A histidine on a helix, flanked by exposed phenylalanines, marks the binding site on this phage tail protein from Bacillales. The binder is a helical minibinder of 90 residues. All structures and effects described here are computed predictions that no measurement has verified.

Target: MLDLNRIRTPLIKGLKEATGNTVIMADQSGKPPQYPYFTLKILSAGQTVGQCTETVVEDDVVLSQATELVVSVTSYSDKLDQSFEDIHKAFGWFKGTGMYQLQEQSVAIVKVQPIDSRDNFVSIEFERRFGFDVRLRVTTQTQVHVGFIEHVGVEVIK

Starting binder: SMQEFIRLEERYIKRLIKEADTPGKMAYLLDVILSFAETLLPHEYYELALEEMNVFEEQFNKANARVQRDHAQEGAEIMAEVLKKLRESN

Predicted complex (target, then binder):
């Protein structure tokens, strides 16, 4: 089971440290913060990748599974140049120190997609937005106590 | 808009080229150039992407040669200083 806080916490903290901007989740309710800020949106939650692996440790089985997800990163400002500079700071973080900070949480960067304009003039004409998507891979582990291995062996031998 | 993004990104890449003075900055510059190309290629900007990549390739290669030359010179200066200290120490 994927705990999304393994993704949210290091992303919010790392991006805030790298950019100095407020970082919020896109699904967060309430008033948006003052410009400039970023939003993070998890576009796909926990797609399994490859086979689940099994490792036996004493009376336990450790199941390991790689899960991939996509996070959308968007900069927001009422100033075009500020929003543009901010998205490049975020892009640089993922290409630099962010890689190592995420790796400490067993999160690998699979692909940083290209930066694009994300303006939405239908709702807010003065809001300037740029963004990119990031594909991440998370390894999850589940430990299952398997007492039946010892129990089954005794029964079978009898 | 896309036209605004193109103008800003061209200006940004030119700035990165002028500021590139380490291998790490060159690696980042390459990442930005490739990102720009990937944004342009799937849309009506295909021919612009080819033109921009040709221009930036030439500018990138000049900057890269400068960075490699400067680092080689720096290494030679460090070695010369080390050898000087060793000779003075007998």
């Amino acid at each position: 089971m994927l705990d999304l806080n393994r993704i949210r916490t290091p992303l919010i903290k790392g991006l805030k440290e790298a950019t100095g901007n407020t970082v919020i989740m896109a699904d967060q309710s309430g008033k948006p913060p003052q410009y400039p800020y970023f939003t993070l949106k998890i576009l796909s939650a926990g797609q399994t990748v490859g086979q689940c692996t099994e490792t036996v440790v004493e009376d336990d089985v450790v199941l390991s599974q790689a899960t991939e997800l996509v996070v959308s990163v968007t900069s927001y400002s009422d100033k075009l140049d500020q929003s543009f500079e901010d998205i490049h700071k975020a892009f640089g973080w993922f290409k630099g120190t962010g890689m190592y900070q995420l790796q400490e949480q067993s999160v690998a960067i699979v692909k940083v997609q290209p930066i694009d304009s994300r303006d939405n003039f239908v709702s807010i004409e003065f809001e300037r937005r740029f963004g990119f998507d990031v594909r991440l891979r998370v390894t999850t582990q589940t430990q299952v106590h398997v007492g039946f291995i010892e129990h089954v062996g005794v029964e079978v031998i009898k | 808009s896309m036209q605004e993004f193109i103008r800003l990104e061209e200006r940004y890449i030119k700035r990165l080229i002028k500021e590139a003075d380490t291998p790490g900055k060159m690696a980042y510059l390459l990442d930005v150039i490739l990102s720009f190309a990937e944004t342009l290629l799937p849309h009506e900007y295909y021919e612009l992407a080819l033109e921009e990549m040709n221009v930036f390739e030439e500018q990138f290669n000049k900057a890269n040669a400068r960075v490699q030359r400067d680092h080689a010179q720096e290494g030679a200066e460090i070695m010369a200083e080390v050898l000087k200290k060793l000779r003075e120490s007998n």

Each mutant is compared with the parent, the best design up to that point. Edits always refer to the binder.

## Mutant 1

What R11K/L41I/P42K does to binding is, by prediction, strengthen it. In helix 1, K11 gives up the arginine's salt bridge to target D81. In helix 2, position 41 stays out of contact, but K42 forms a salt bridge with target D116 that proline could not make. Binder H43 now packs against and hydrogen-bonds to D116 too, while binder S1 loses a backbone hydrogen bond to target D119. Better engagement of this acidic loop may explain the gain, though no edit is isolated. All three are carried forward.

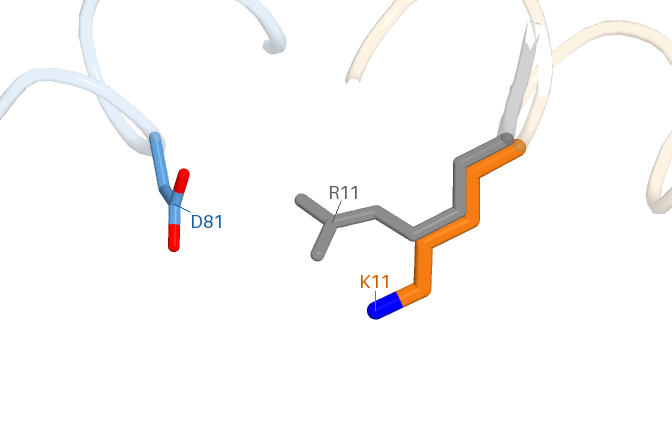
R11K near target D81, with the old side chain in gray, the new in orange and target residues in blue. Throughout, dashed lines are the polar contacts of just the one model drawn; some don't hold up in repeat predictions, and the text doesn't count them.

## Mutant 2

In the V32K variant, the binder's predicted hold on the target is much weaker. V32, in helix 2, packs against target F91; with lysine, no reliable complex emerges. A long, charged side chain probably suits this nonpolar contact poorly.

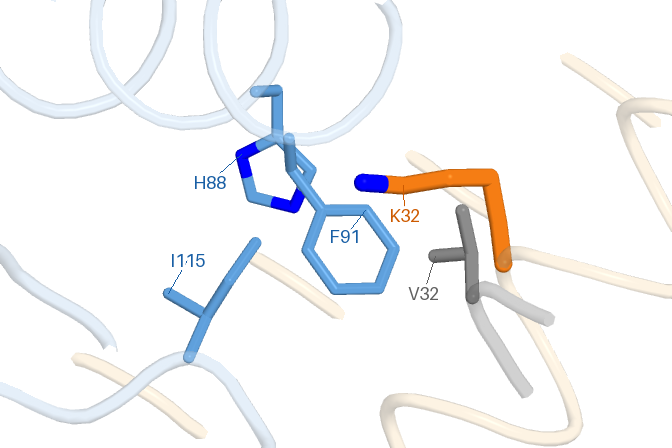
V32K, overlaid on the parent's pose, with target H88, F91 and I115.

## Mutant 3

With the parent as the baseline, E9M/Y12F/V32I sharply lowers predicted affinity. F12 still packs against target F84 and H88, and I32 against target F91. M9, in helix 1, keeps the glutamate's contact with F84 but loses its hydrogen bond to H88. Binder F5 also trades target F84 for D116. The missing hydrogen bond is a plausible cause, but the edits cannot be separated.

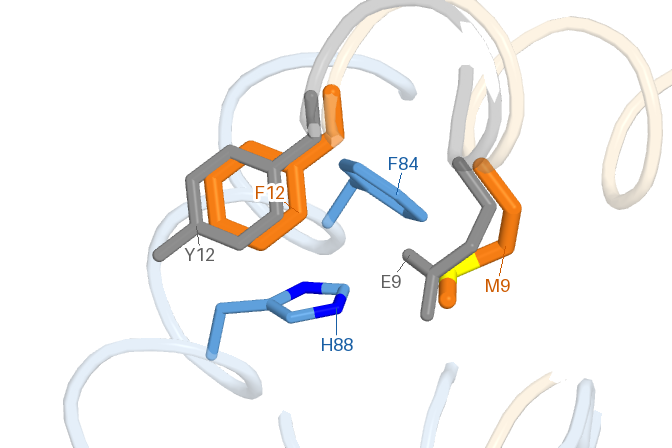
Y12F and E9M with target F84 and H88.

## Mutant 4

L8M/D31F/H43F seems to diminish affinity greatly in the model, which finds no dependable pose. In the parent, L8 lies against target L80 and F84, D31 forms a salt bridge with target K95, and H43 hydrogen-bonds to target D116. Phenylalanine can make neither polar interaction, which may account for the loss. The parent is retained.

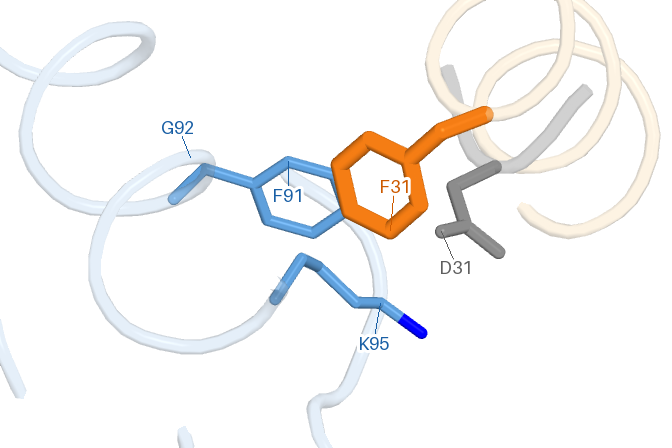
D31F, overlaid on the parent's pose, with target F91, G92 and K95.

## Mutant 5

What F5I does to predicted binding is weaken it substantially. From helix 1, F5 spans target F84, I115 and F130, whereas isoleucine reaches only F130. The smaller, branched side chain apparently leaves this hydrophobic patch underfilled.

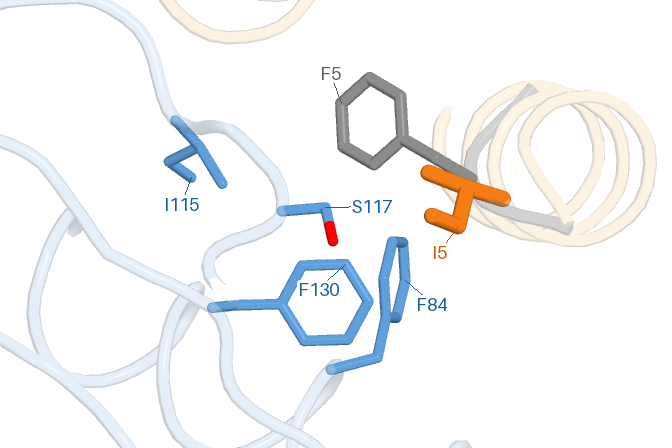
F5I with target F84, I115, S117 and F130.

## Mutant 6

In the S35M/E38A/K42F variant, the modelled hold on the target is weaker. All three positions lie in helix 2. M35 adds packing against target F91 and I115 but loses the serine's hydrogen bond to the I115 backbone. A38 still contacts target P114, and F42 only grazes target D116, where lysine formed a salt bridge. Binder Y28 gains a contact with target K95. The added packing apparently fails to repay two lost polar interactions.

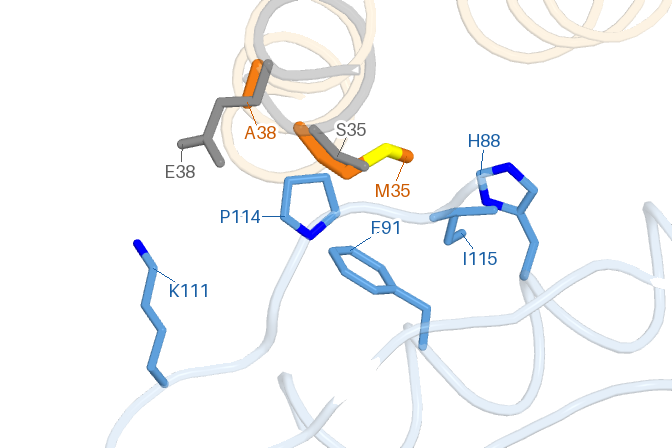
S35M and E38A with target H88, F91, K111, P114 and I115.

## Mutant 7

Relative to the parent, S1H keeps predicted affinity near baseline. The N-terminal serine only brushes target D119 and R128. Histidine packs against target F121, while binder E4 loses contact with target L80. These changes may offset each other, and the edit is not kept.

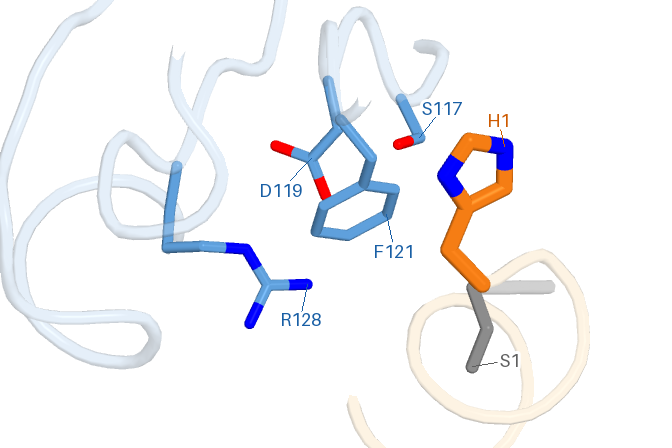
S1H with target S117, D119, F121 and R128.

## Mutant 8

E9W seems, by computation, to diminish affinity severely. Tryptophan packs against target F84, H88 and I115 but does not reproduce the glutamate's hydrogen bond to H88. Binder F5 shifts from target I115 to D116, binder T39 loses its packing on D116, and binder R15 gains a salt bridge with target E85. Extra bulk appears to be no substitute for the hydrogen bond.

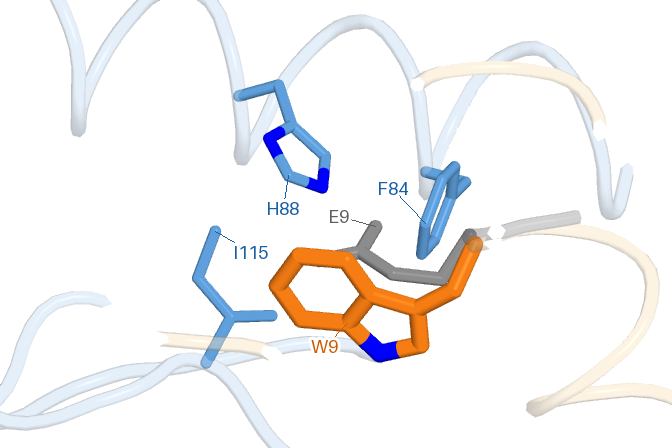
E9W with target F84, H88 and I115.

## Mutant 9

The expected effect of S35R on binding is to weaken it greatly, and no reliable pose results. S35 sits against target P114 and hydrogen-bonds to the backbone of target I115. Arginine is probably too long for so close an approach, and it brings positive charge toward target K95 and K111.

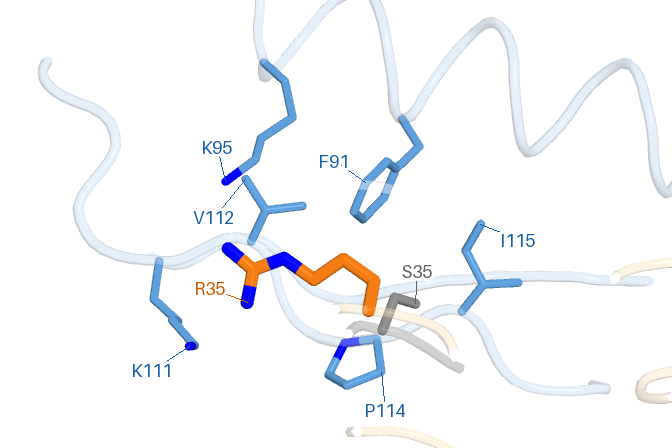
S35R with target F91, K95, K111, V112, P114 and I115.

## Mutant 10

In the L8A variant, the binder's computed hold is much weaker. Leucine covers both target L80 and F84, while alanine retains only F84. A salt bridge gained between binder R15 and target E85 apparently cannot make up for the lost hydrophobic surface.

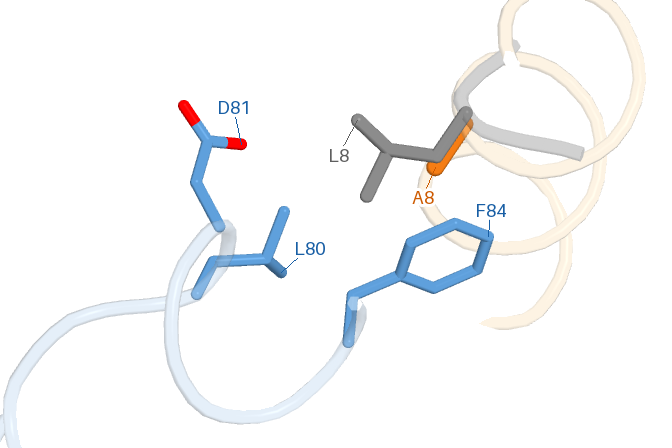
L8A with target L80, D81 and F84.

## Mutant 11

Against the parent, E9I lowers predicted affinity steeply, leaving no trustworthy pose. Glutamate both packs against target F84 and hydrogen-bonds to target H88. Isoleucine has no polar group for the histidine, so this single edit strengthens the inference that the bond matters.

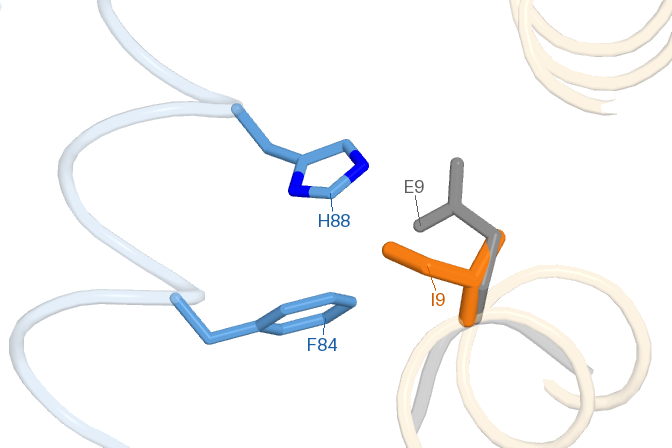
E9I, overlaid on the parent's pose, with target F84 and H88.

## Mutant 12

E9M/S35A/E38R seems to diminish modelled affinity greatly, and the binder finds no settled placement. The edits remove the side chains that hydrogen-bond to target H88 and the I115 backbone. They also reverse the charge at position 38, which lies against target P114 and near K111. Any of these could contribute.

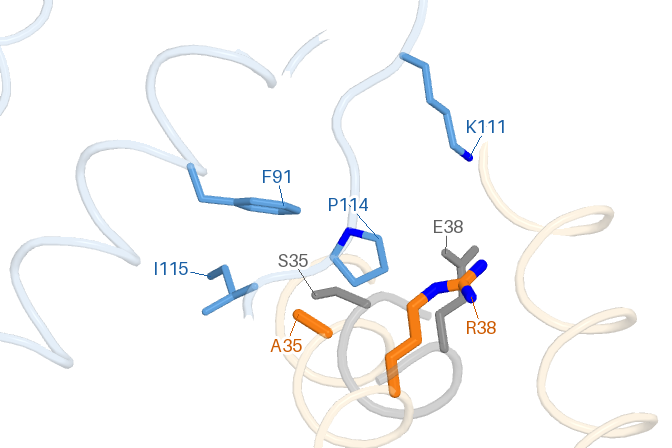
S35A and E38R with target F91, K111, P114 and I115.

## Mutant 13

What L8P/D31E/E38K is predicted to do to binding is weaken it markedly, with no credible complex. Proline replaces the leucine covering target L80 and F84, and probably distorts helix 1. E31 lengthens the acidic partner of target K95, and K38 places positive charge near target K111. Their individual effects are unresolved.

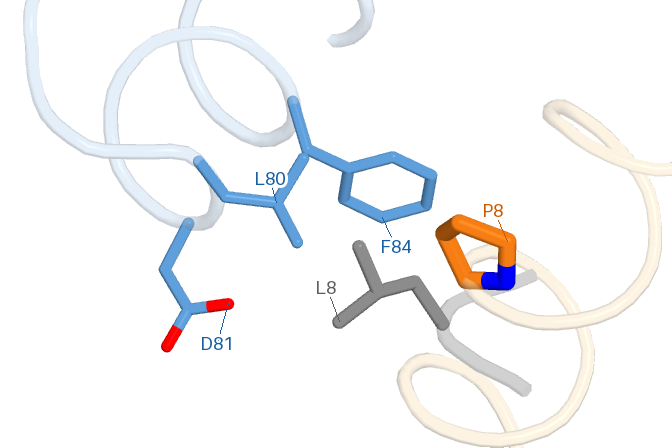
L8P, overlaid on the parent's pose, with target L80, D81 and F84.

## Mutant 14

In the E51K variant, the predicted hold on the target is essentially unchanged. Position 51 lies in helix 3, and neither residue makes a steady target contact, which likely explains why charge reversal is tolerated. The edit is not kept.

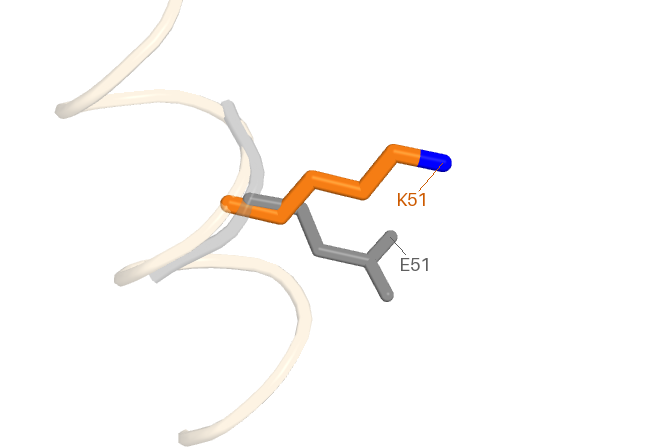
E51K, with no target residue close enough to be drawn.

## Mutant 15

With the parent as the baseline, E9L greatly lowers expected affinity and yields no dependable pose. Leucine could in principle take over the glutamate's packing against target F84, but like isoleucine and methionine it offers target H88 no comparable hydrogen bond.

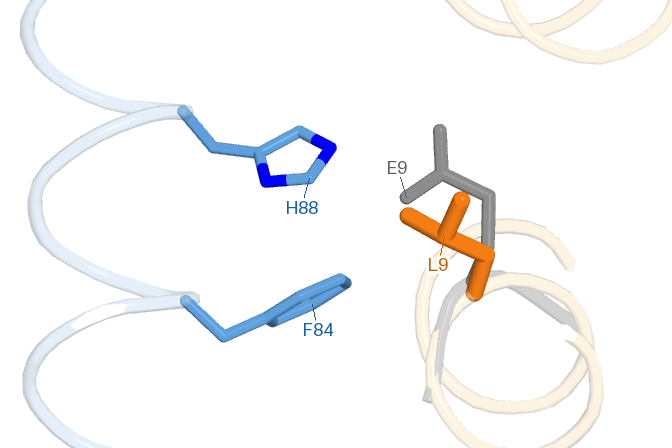
E9L, overlaid on the parent's pose, with target F84 and H88.

## Mutant 16

E9Y seems to enhance predicted affinity. Tyrosine keeps the contact with target F84 and the hydrogen bond to target H88, and adds packing against H88. Binder D31 gains contact with target F91, while binder F5 exchanges target F84 and I115 for D116. Tyrosine is the only replacement tried here that is seen to preserve the hydrogen bond, and pairing that bond with an aromatic ring probably explains its advantage. The edit is carried forward.

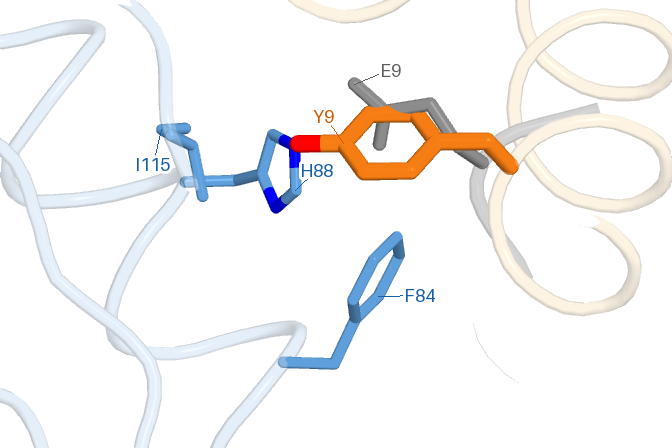
E9Y with target F84, H88 and I115.

## Final design and site preferences

The best design is mutant 16, carrying E9Y/R11K/L41I/P42K. Its interface is modelled with confidence, and it is predicted to bind far better than the starting binder.

Final binder: SMQEFIRLYEKYIKRLIKEADTPGKMAYLLDVILSFAETLIKHEYYELALEEMNVFEEQFNKANARVQRDHAQEGAEIMAEVLKKLRESN

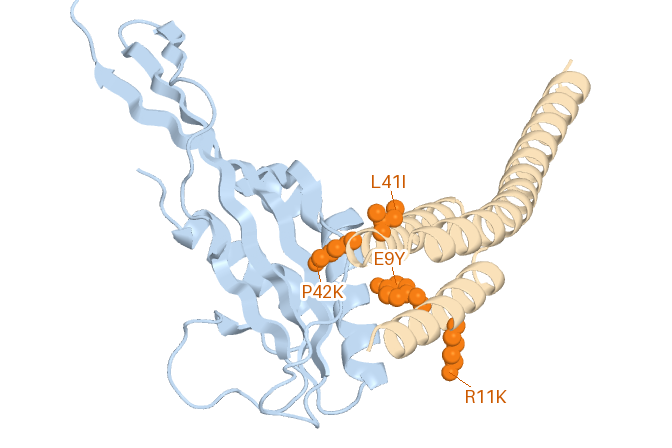
The final complex, with the target in pale blue, the binder in pale orange and side chains that differ from the start as orange spheres.

In helix 1, the predictions favor an aromatic ring at position 5 against target F130, leucine at 8 over target L80 and F84, and tyrosine at 9, which both packs against and hydrogen-bonds to target H88. Binder Y12 and Y28 also engage H88, and binder E4 pairs with target R128, though none is tested alone.

In helix 2, they favor a compact nonpolar residue at 32 and a small hydrogen-bonding residue at 35, which joins binder T39 in contacting the target I115 backbone. Binder D31 complements target K95, and binder K42 and H43 complement target D116, although this evidence comes from combined edits.

The predictions disfavor smaller side chains at 5 and 8, residues at 9 that lose the bond to H88, and long basic residues at 32 and 35. The edits tried at positions 1 and 51 make little difference.